The target was a bacterial glycosyltransferase family 9 protein.

Target sequence: MQSEGVSGENFLIAVNVNASDVAKERRWPPENFAALADMAIQRLDARVILVGAPDEVPYVSRAAAMMSQDPVNLAGRTTLKEMIALLSMMDLFVTNDSGPLHLAYALGTPTISFYGPESPERYGPLGPIHKTIYKKLDCSPCIFFKNLKKINCKRDALCMRQITVAEAYKLLEEVHHNWLENKSGRSAQSN

Starting minibinder: MDLERFKRRGEAFERLAEQLLRRAKEKGGSSEFYKAAKKIAEKFLKLFKEELKKYLRKERKKQ

All structures and effects on binding described here were computed, and none was tested by experiment.

## Round 1

L20I replaced Leu20, which lay in the binder's first helix against target Met89. Its predicted effect on binding was favorable, and it entered the baseline, the best design so far. Ile20 kept that contact, and binder Arg23 gained a hydrogen bond to the backbone of target Asn10. The differently branched side chain may have seated the helix better.

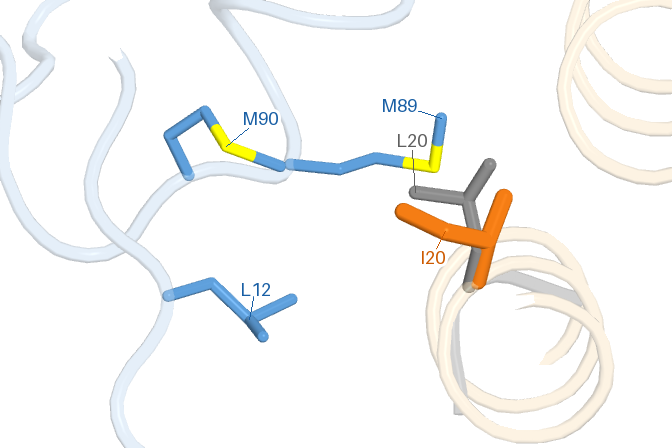
L20I near target Leu12, Met89 and Met90, with the old side chain gray, the new one orange and target residues blue. The close-ups each come from a single predicted structure, whose polar contacts are dashed; the text follows the consensus of the predictions, so the two can differ.

## Round 2

F6M/F13Y/F33M/F44L replaced four phenylalanines. Phe6 had no stable partner, Phe13 touched target Val72, Phe33 met Ala85 and Met89, and Phe44 met Ile49, Val72 and Leu74. The set was a predicted improvement and became the baseline. Met6 remained unengaged, while Tyr13 kept target Val72, Met33 only Ala85, and Leu44 only Leu74. These reduced contacts did not explain the gain, and no single replacement could be credited.

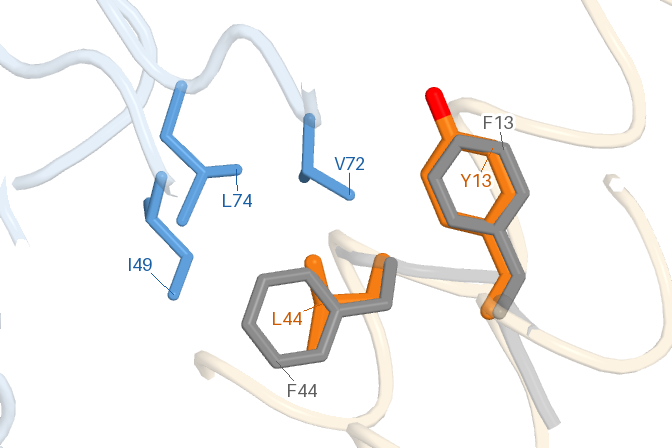
F44L and F13Y beside target Ile49, Val72 and Leu74.

## Round 3

In A12E/L16I/I20V/L47H, Ala12 had grazed target Arg47, Leu16 had touched Leu12, Ile49 and Val72, Ile20 had met Met89, and Leu47 had met Arg77. Carrying these replacements, the binder was expected to attach less firmly. Glu12 formed a salt bridge with target Arg47 and His47 stayed against Arg77, but Ile16 touched only Arg47 and Val20 hardly reached Met89. Lost hydrophobic packing probably outweighed the new charge pair.

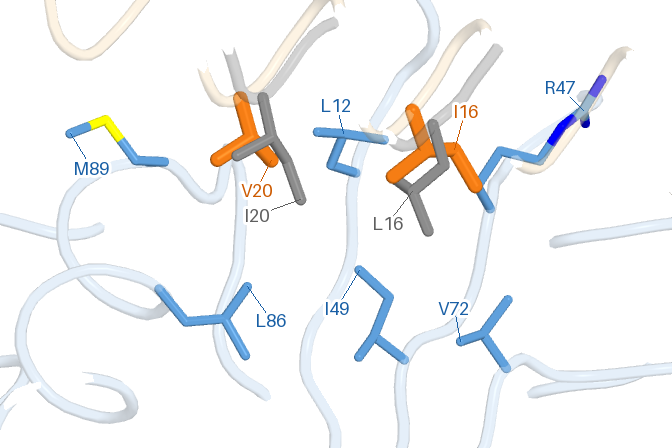
L16I and I20V with target Leu12, Arg47, Ile49, Val72 and Met89.

## Round 4

L16F/R22H/L47E altered Leu16 on the target's Leu12/Ile49/Val72 patch, Arg22 paired with target Glu9, and Leu47 against target Arg77. Modeling placed the variant below the baseline. Phe16 reached further, to target Leu74, Leu86 and Met90, and Glu47 paired with Arg77. However, His22 lost the salt bridge, and binder Arg5 and Arg9 lost hydrogen bonds to the target backbone, perhaps because the ring displaced the helix.

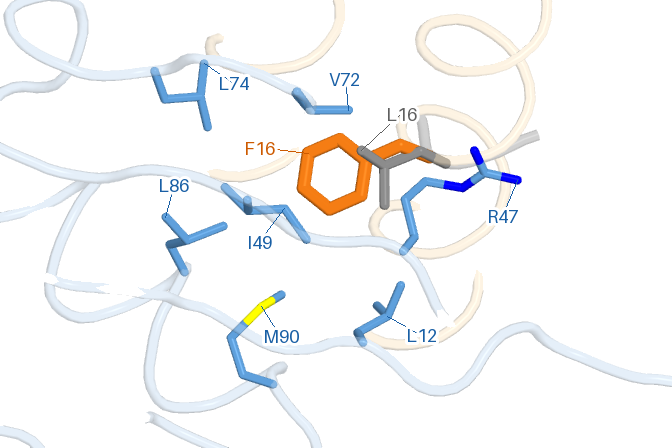
L16F among target Leu12, Ile49, Val72, Leu74, Leu86 and Met90.

## Round 5

R23E/K27N/E50D changed three charged residues. Arg23 had formed salt bridges with target Glu9 and Asp91, Lys27 had touched Met89, and Glu50 had paired with Arg77; the first two also hydrogen-bonded to the target backbone. The predicted effect was strongly unfavorable. Glu23 brought negative charge close to target Glu9, while Asn27 and Asp50 found no lasting partners. The charge reversal was the likeliest cause, although it was not isolated.

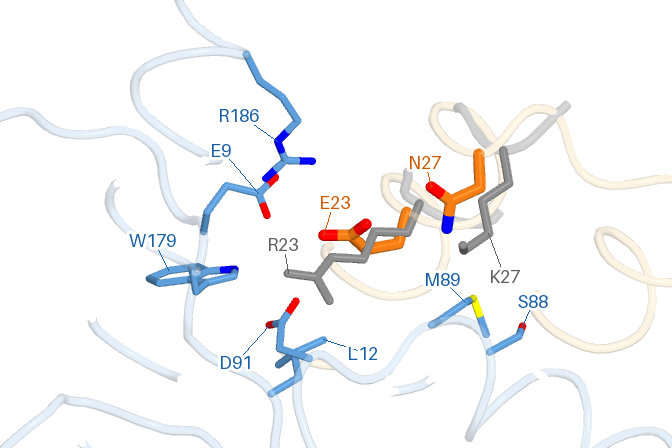
R23E and K27N near target Glu9, Ser88, Met89 and Asp91.

## Round 6

A24V/L47I/E50Y replaced Ala24, at the edge of target Met89, and Leu47 and Glu50, both contacting target Arg77. The result was a predicted setback. Val24 packed against Met89 and Ile47 stayed on Arg77, but Tyr50 disengaged, and binder Arg9 lost its hold on target Asp70 and Pro71. The added packing apparently did not repay those losses.

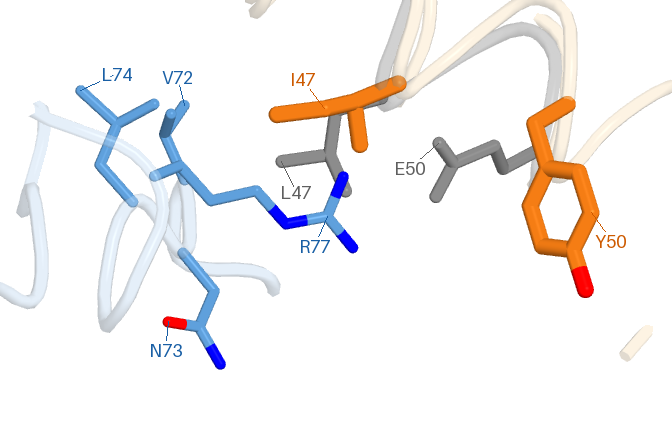
L47I and E50Y near target Leu74 and Arg77.

## Round 7

I20R/I40L/L44Q involved Ile20 on target Met89 and, in the second helix, Ile40 on target Glu82 and Leu86 and Leu44 on target Leu74. This binder was expected to attach far less firmly. No reliable bound arrangement emerged, so new contacts could not be assigned. Arginine and glutamine probably suited this hydrophobic surface poorly, since burying polar groups costs them their hydration.

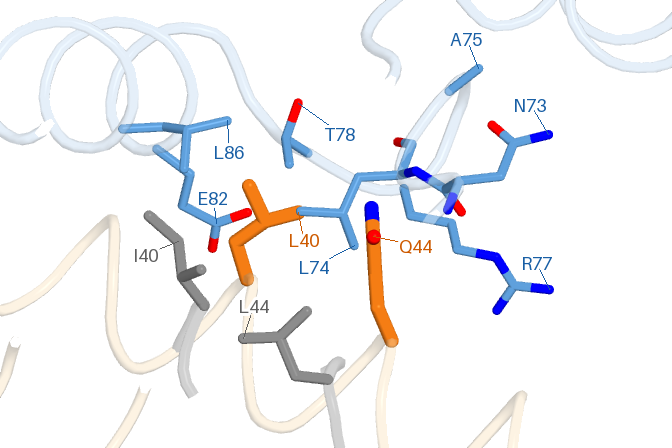
I40L and L44Q overlaid on the baseline pose, near target Leu74, Glu82 and Leu86.

## Round 8

K27L replaced Lys27, which touched target Met89 and hydrogen-bonded to the backbone of Ser88. Modeling placed it about level with the baseline, which was retained. Leu27 only brushed those residues, suggesting that the lysine's contacts contributed little.

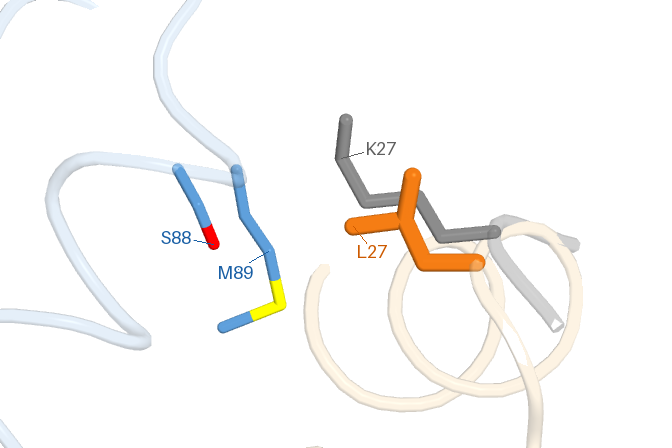
K27L beside target Ser88 and Met89.

## Round 9

A12V/I20R/M33L/I40D changed Ala12 near target Arg47, Ile20 on Met89, Met33 on Ala85, and Ile40 on Glu82 and Leu86. The predicted effect was severely unfavorable, and the binder could not be placed with confidence. Arg20 again put charge at a nonpolar site, and Asp40 might have been repelled by target Glu82.

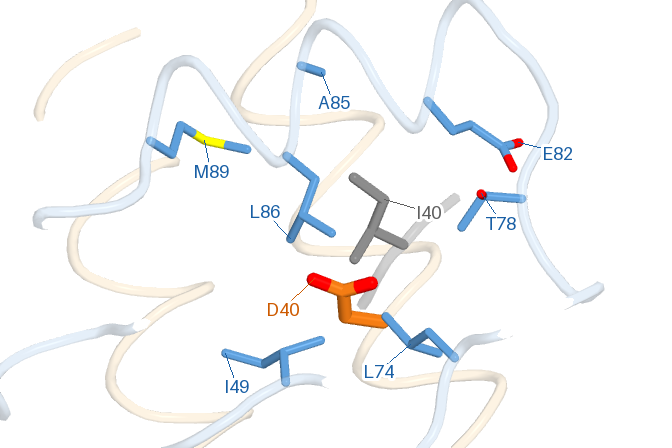
I40D overlaid on the baseline pose, near target Glu82 and Leu86.

## Round 10

L16F/K43E/E50Q replaced Leu16 on the hydrophobic patch, Glu50 paired with target Arg77, and Lys43, which bonded to target Glu82 and the Arg77 backbone. The combination was a large predicted setback. Phe16 added only target Arg47 to its contacts, Glu43 switched its salt bridge to Arg77, and Gln50 hydrogen-bonded to that arginine. The bulky ring, the lost Glu82 pairing, or both could have been responsible.

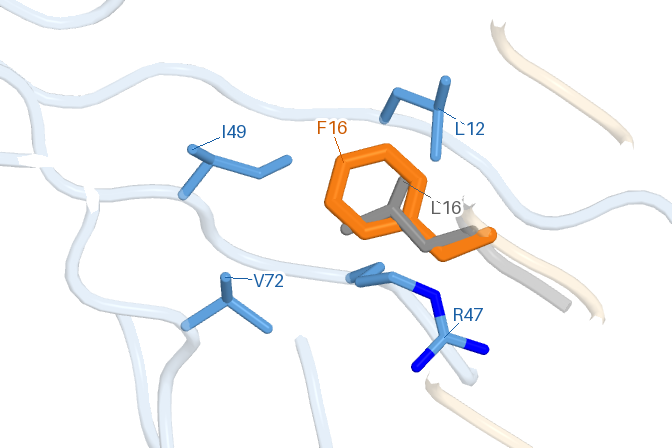
L16F with target Leu12, Arg47, Ile49 and Val72.

## Round 11

L16Y alone replaced the leucine touching target Leu12, Ile49 and Val72. Carrying it, the binder was expected to attach much less firmly. Tyr16 gained target Arg47 but lost Ile49. Together with the phenylalanine variants, this suggested that the patch accommodated rings poorly, with the hydroxyl a possible further burden.

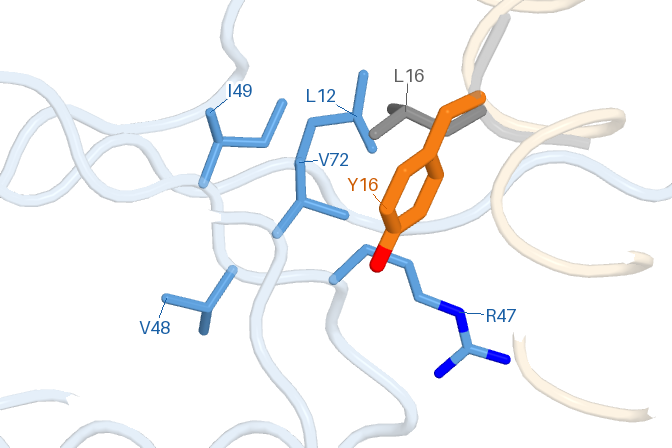
L16Y with target Leu12, Arg47, Ile49 and Val72.

## Round 12

In Q19L/I20V/E50D, Gln19 had touched target Glu9 and Leu12 and hydrogen-bonded to the Asn10 backbone, Ile20 had met Met89, and Glu50 had paired with Arg77. Modeling ranked the variant below the baseline. Leu19 touched target Asn10 and Leu12 without the hydrogen bond, Val20 kept Met89, and Asp50 disengaged. Binder Arg5 and Arg9 also lost bonds to the target backbone, so the cost may have been spread widely.

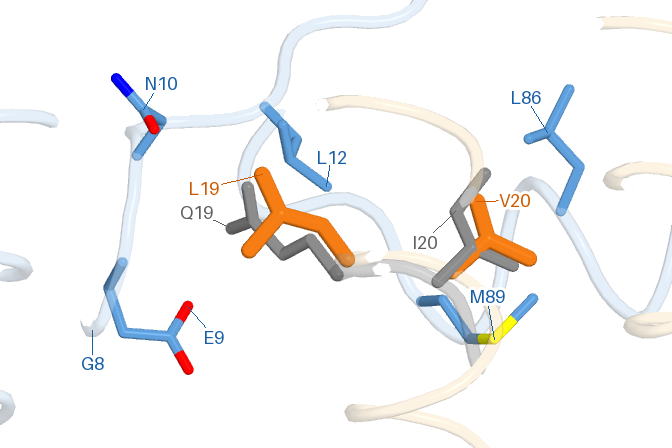
Q19L and I20V near target Glu9, Asn10, Leu12 and Met89.

## Round 13

R9V/I20Y/A36G replaced Arg9, hydrogen-bonded to the backbone of target Asp70 and Pro71, along with Ile20 on Met89 and Ala36 on Glu82. The predicted effect was strongly unfavorable, with no dependable model of the complex. Valine could not supply those bonds, tyrosine may have crowded target Met89, and glycine tends to weaken helices.

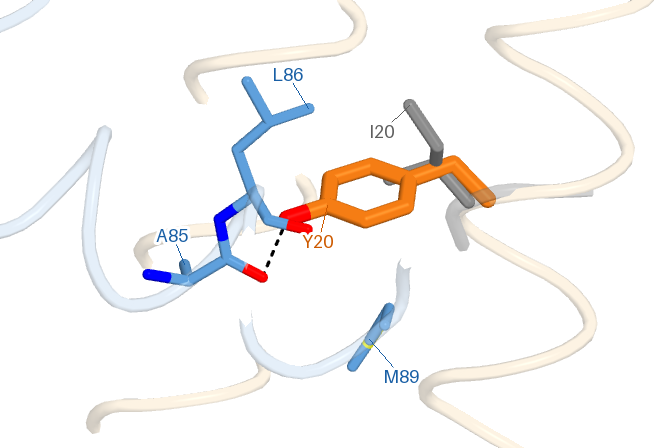
I20Y near target Ala85, Leu86 and Met89.

## Round 14

L16V/L47A/K53R changed Leu16 on the hydrophobic patch, Leu47 against target Arg77, and Lys53, which had no regular partner. The set was a predicted improvement and became the baseline. Val16 touched target Arg47, Ile49 and Val72, Ala47 kept Arg77, and Arg53 stayed free. Binder Arg5 gained hydrogen bonds to the backbone of target Met67 and Gln69, while Arg9 lost its backbone bonds and Arg22 its salt bridge. Smaller side chains may have let the helices settle better, though no replacement was isolated.

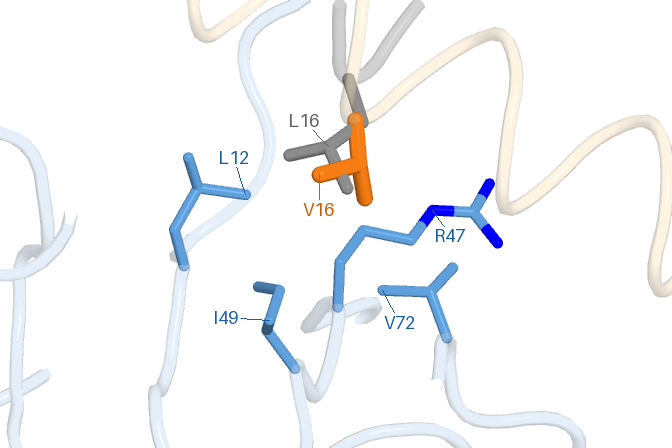
L16V with target Leu12, Arg47, Ile49 and Val72.

## Round 15

Q19L/R23K/K27L altered Gln19, bonded to the target's Asn10 backbone, Arg23, bridging target Glu9 and Asp91, and Lys27 on target Met89. The binder was expected to attach about as firmly, and the baseline stood. Leu19 lost the hydrogen bond, Lys23 kept only the Asp91 bridge, and Leu27 rested on Met89. Preserving positive charge at binder position 23 may have been sufficient.

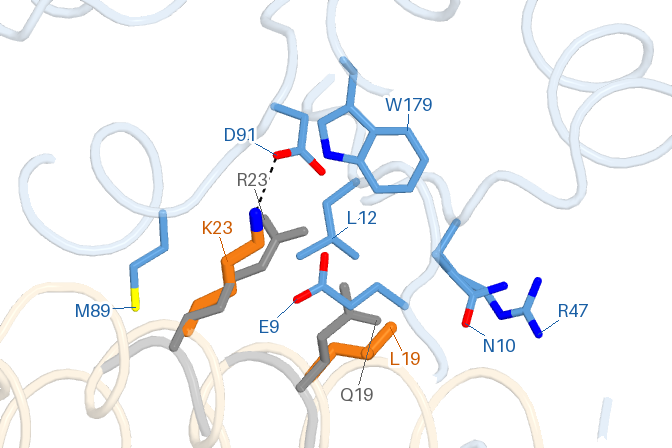
R23K and Q19L near target Glu9, Asn10, Met89 and Asp91.

## Round 16

E50D shortened Glu50, which by then scarcely reached target Arg77. Modeling put it roughly level with the baseline, and it was not kept. Asp50 formed a salt bridge with Arg77, but binder Lys46 also approached that arginine, possibly offsetting the attraction.

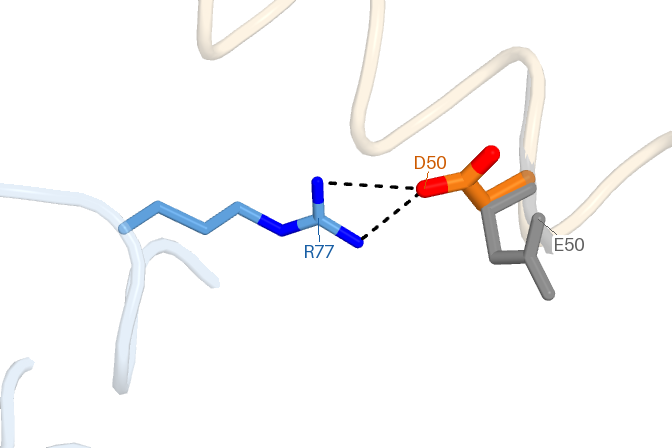
E50D beside target Arg77.

## Round 17

A12T replaced Ala12, which lightly touched target Arg47, Asp70 and Val72. It was a predicted neutral change and was not adopted. Thr12 packed against Val72, apparently too small an addition to matter.

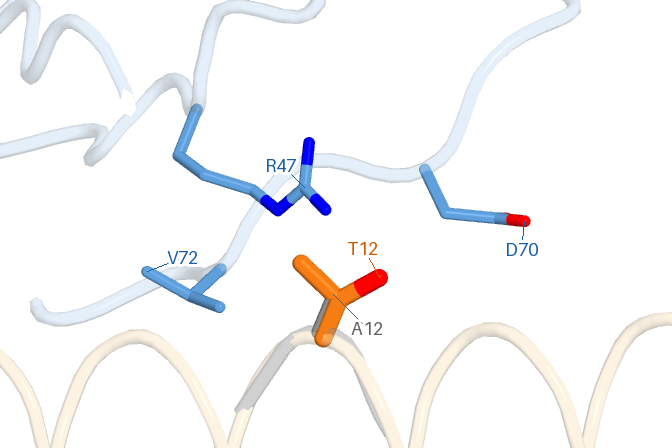
A12T near target Arg47, Asp70 and Val72.

## The final design and the target's preferences

The best design came from round 14 and carried F6M/F13Y/L16V/L20I/F33M/F44L/L47A/K53R. It was predicted to bind far better than the starting design, with a confidently modeled interface.

Final sequence: MDLERMKRRGEAYERVAEQILRRAKEKGGSSEMYKAAKKIAEKLLKAFKEELRKYLRKERKKQ

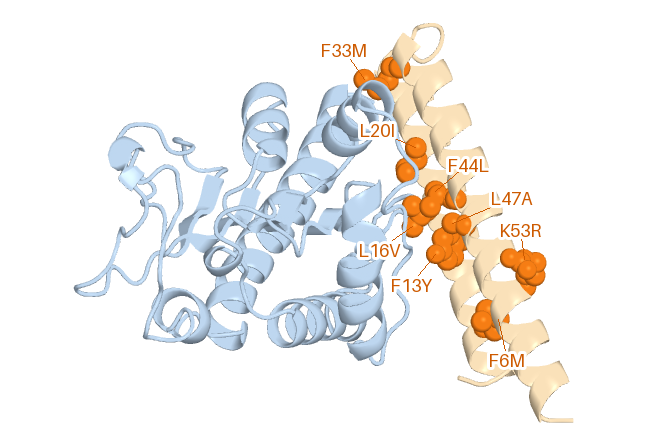
The final complex, with the target pale blue, the binder pale orange and side chains differing from the start as orange spheres.

The predictions favored a center of modest aliphatic side chains: binder Val16 on target Ile49 and Val72, Ile20 on Met89 and Met90, Ile40 on Leu86, and Leu44 on Val72 and Leu74. Binder Tyr13 added packing on target Val72 and a hydrogen bond to the Asn73 backbone.

Around this center, they favored positive side chains facing target acids: binder Arg5 and Arg9 at Asp70, arginine or lysine at position 23 near Asp91, and Lys43 at Glu82. Binder positions 12, 27 and 50 each tolerated a single replacement.

The models argued against rings at binder positions 16 and 20, charged or polar residues at 20, 40 and 44, and acids at 23 and 43, although only L16Y among these was tried alone. Extra contacts or a new salt bridge did not by themselves ensure better predicted binding.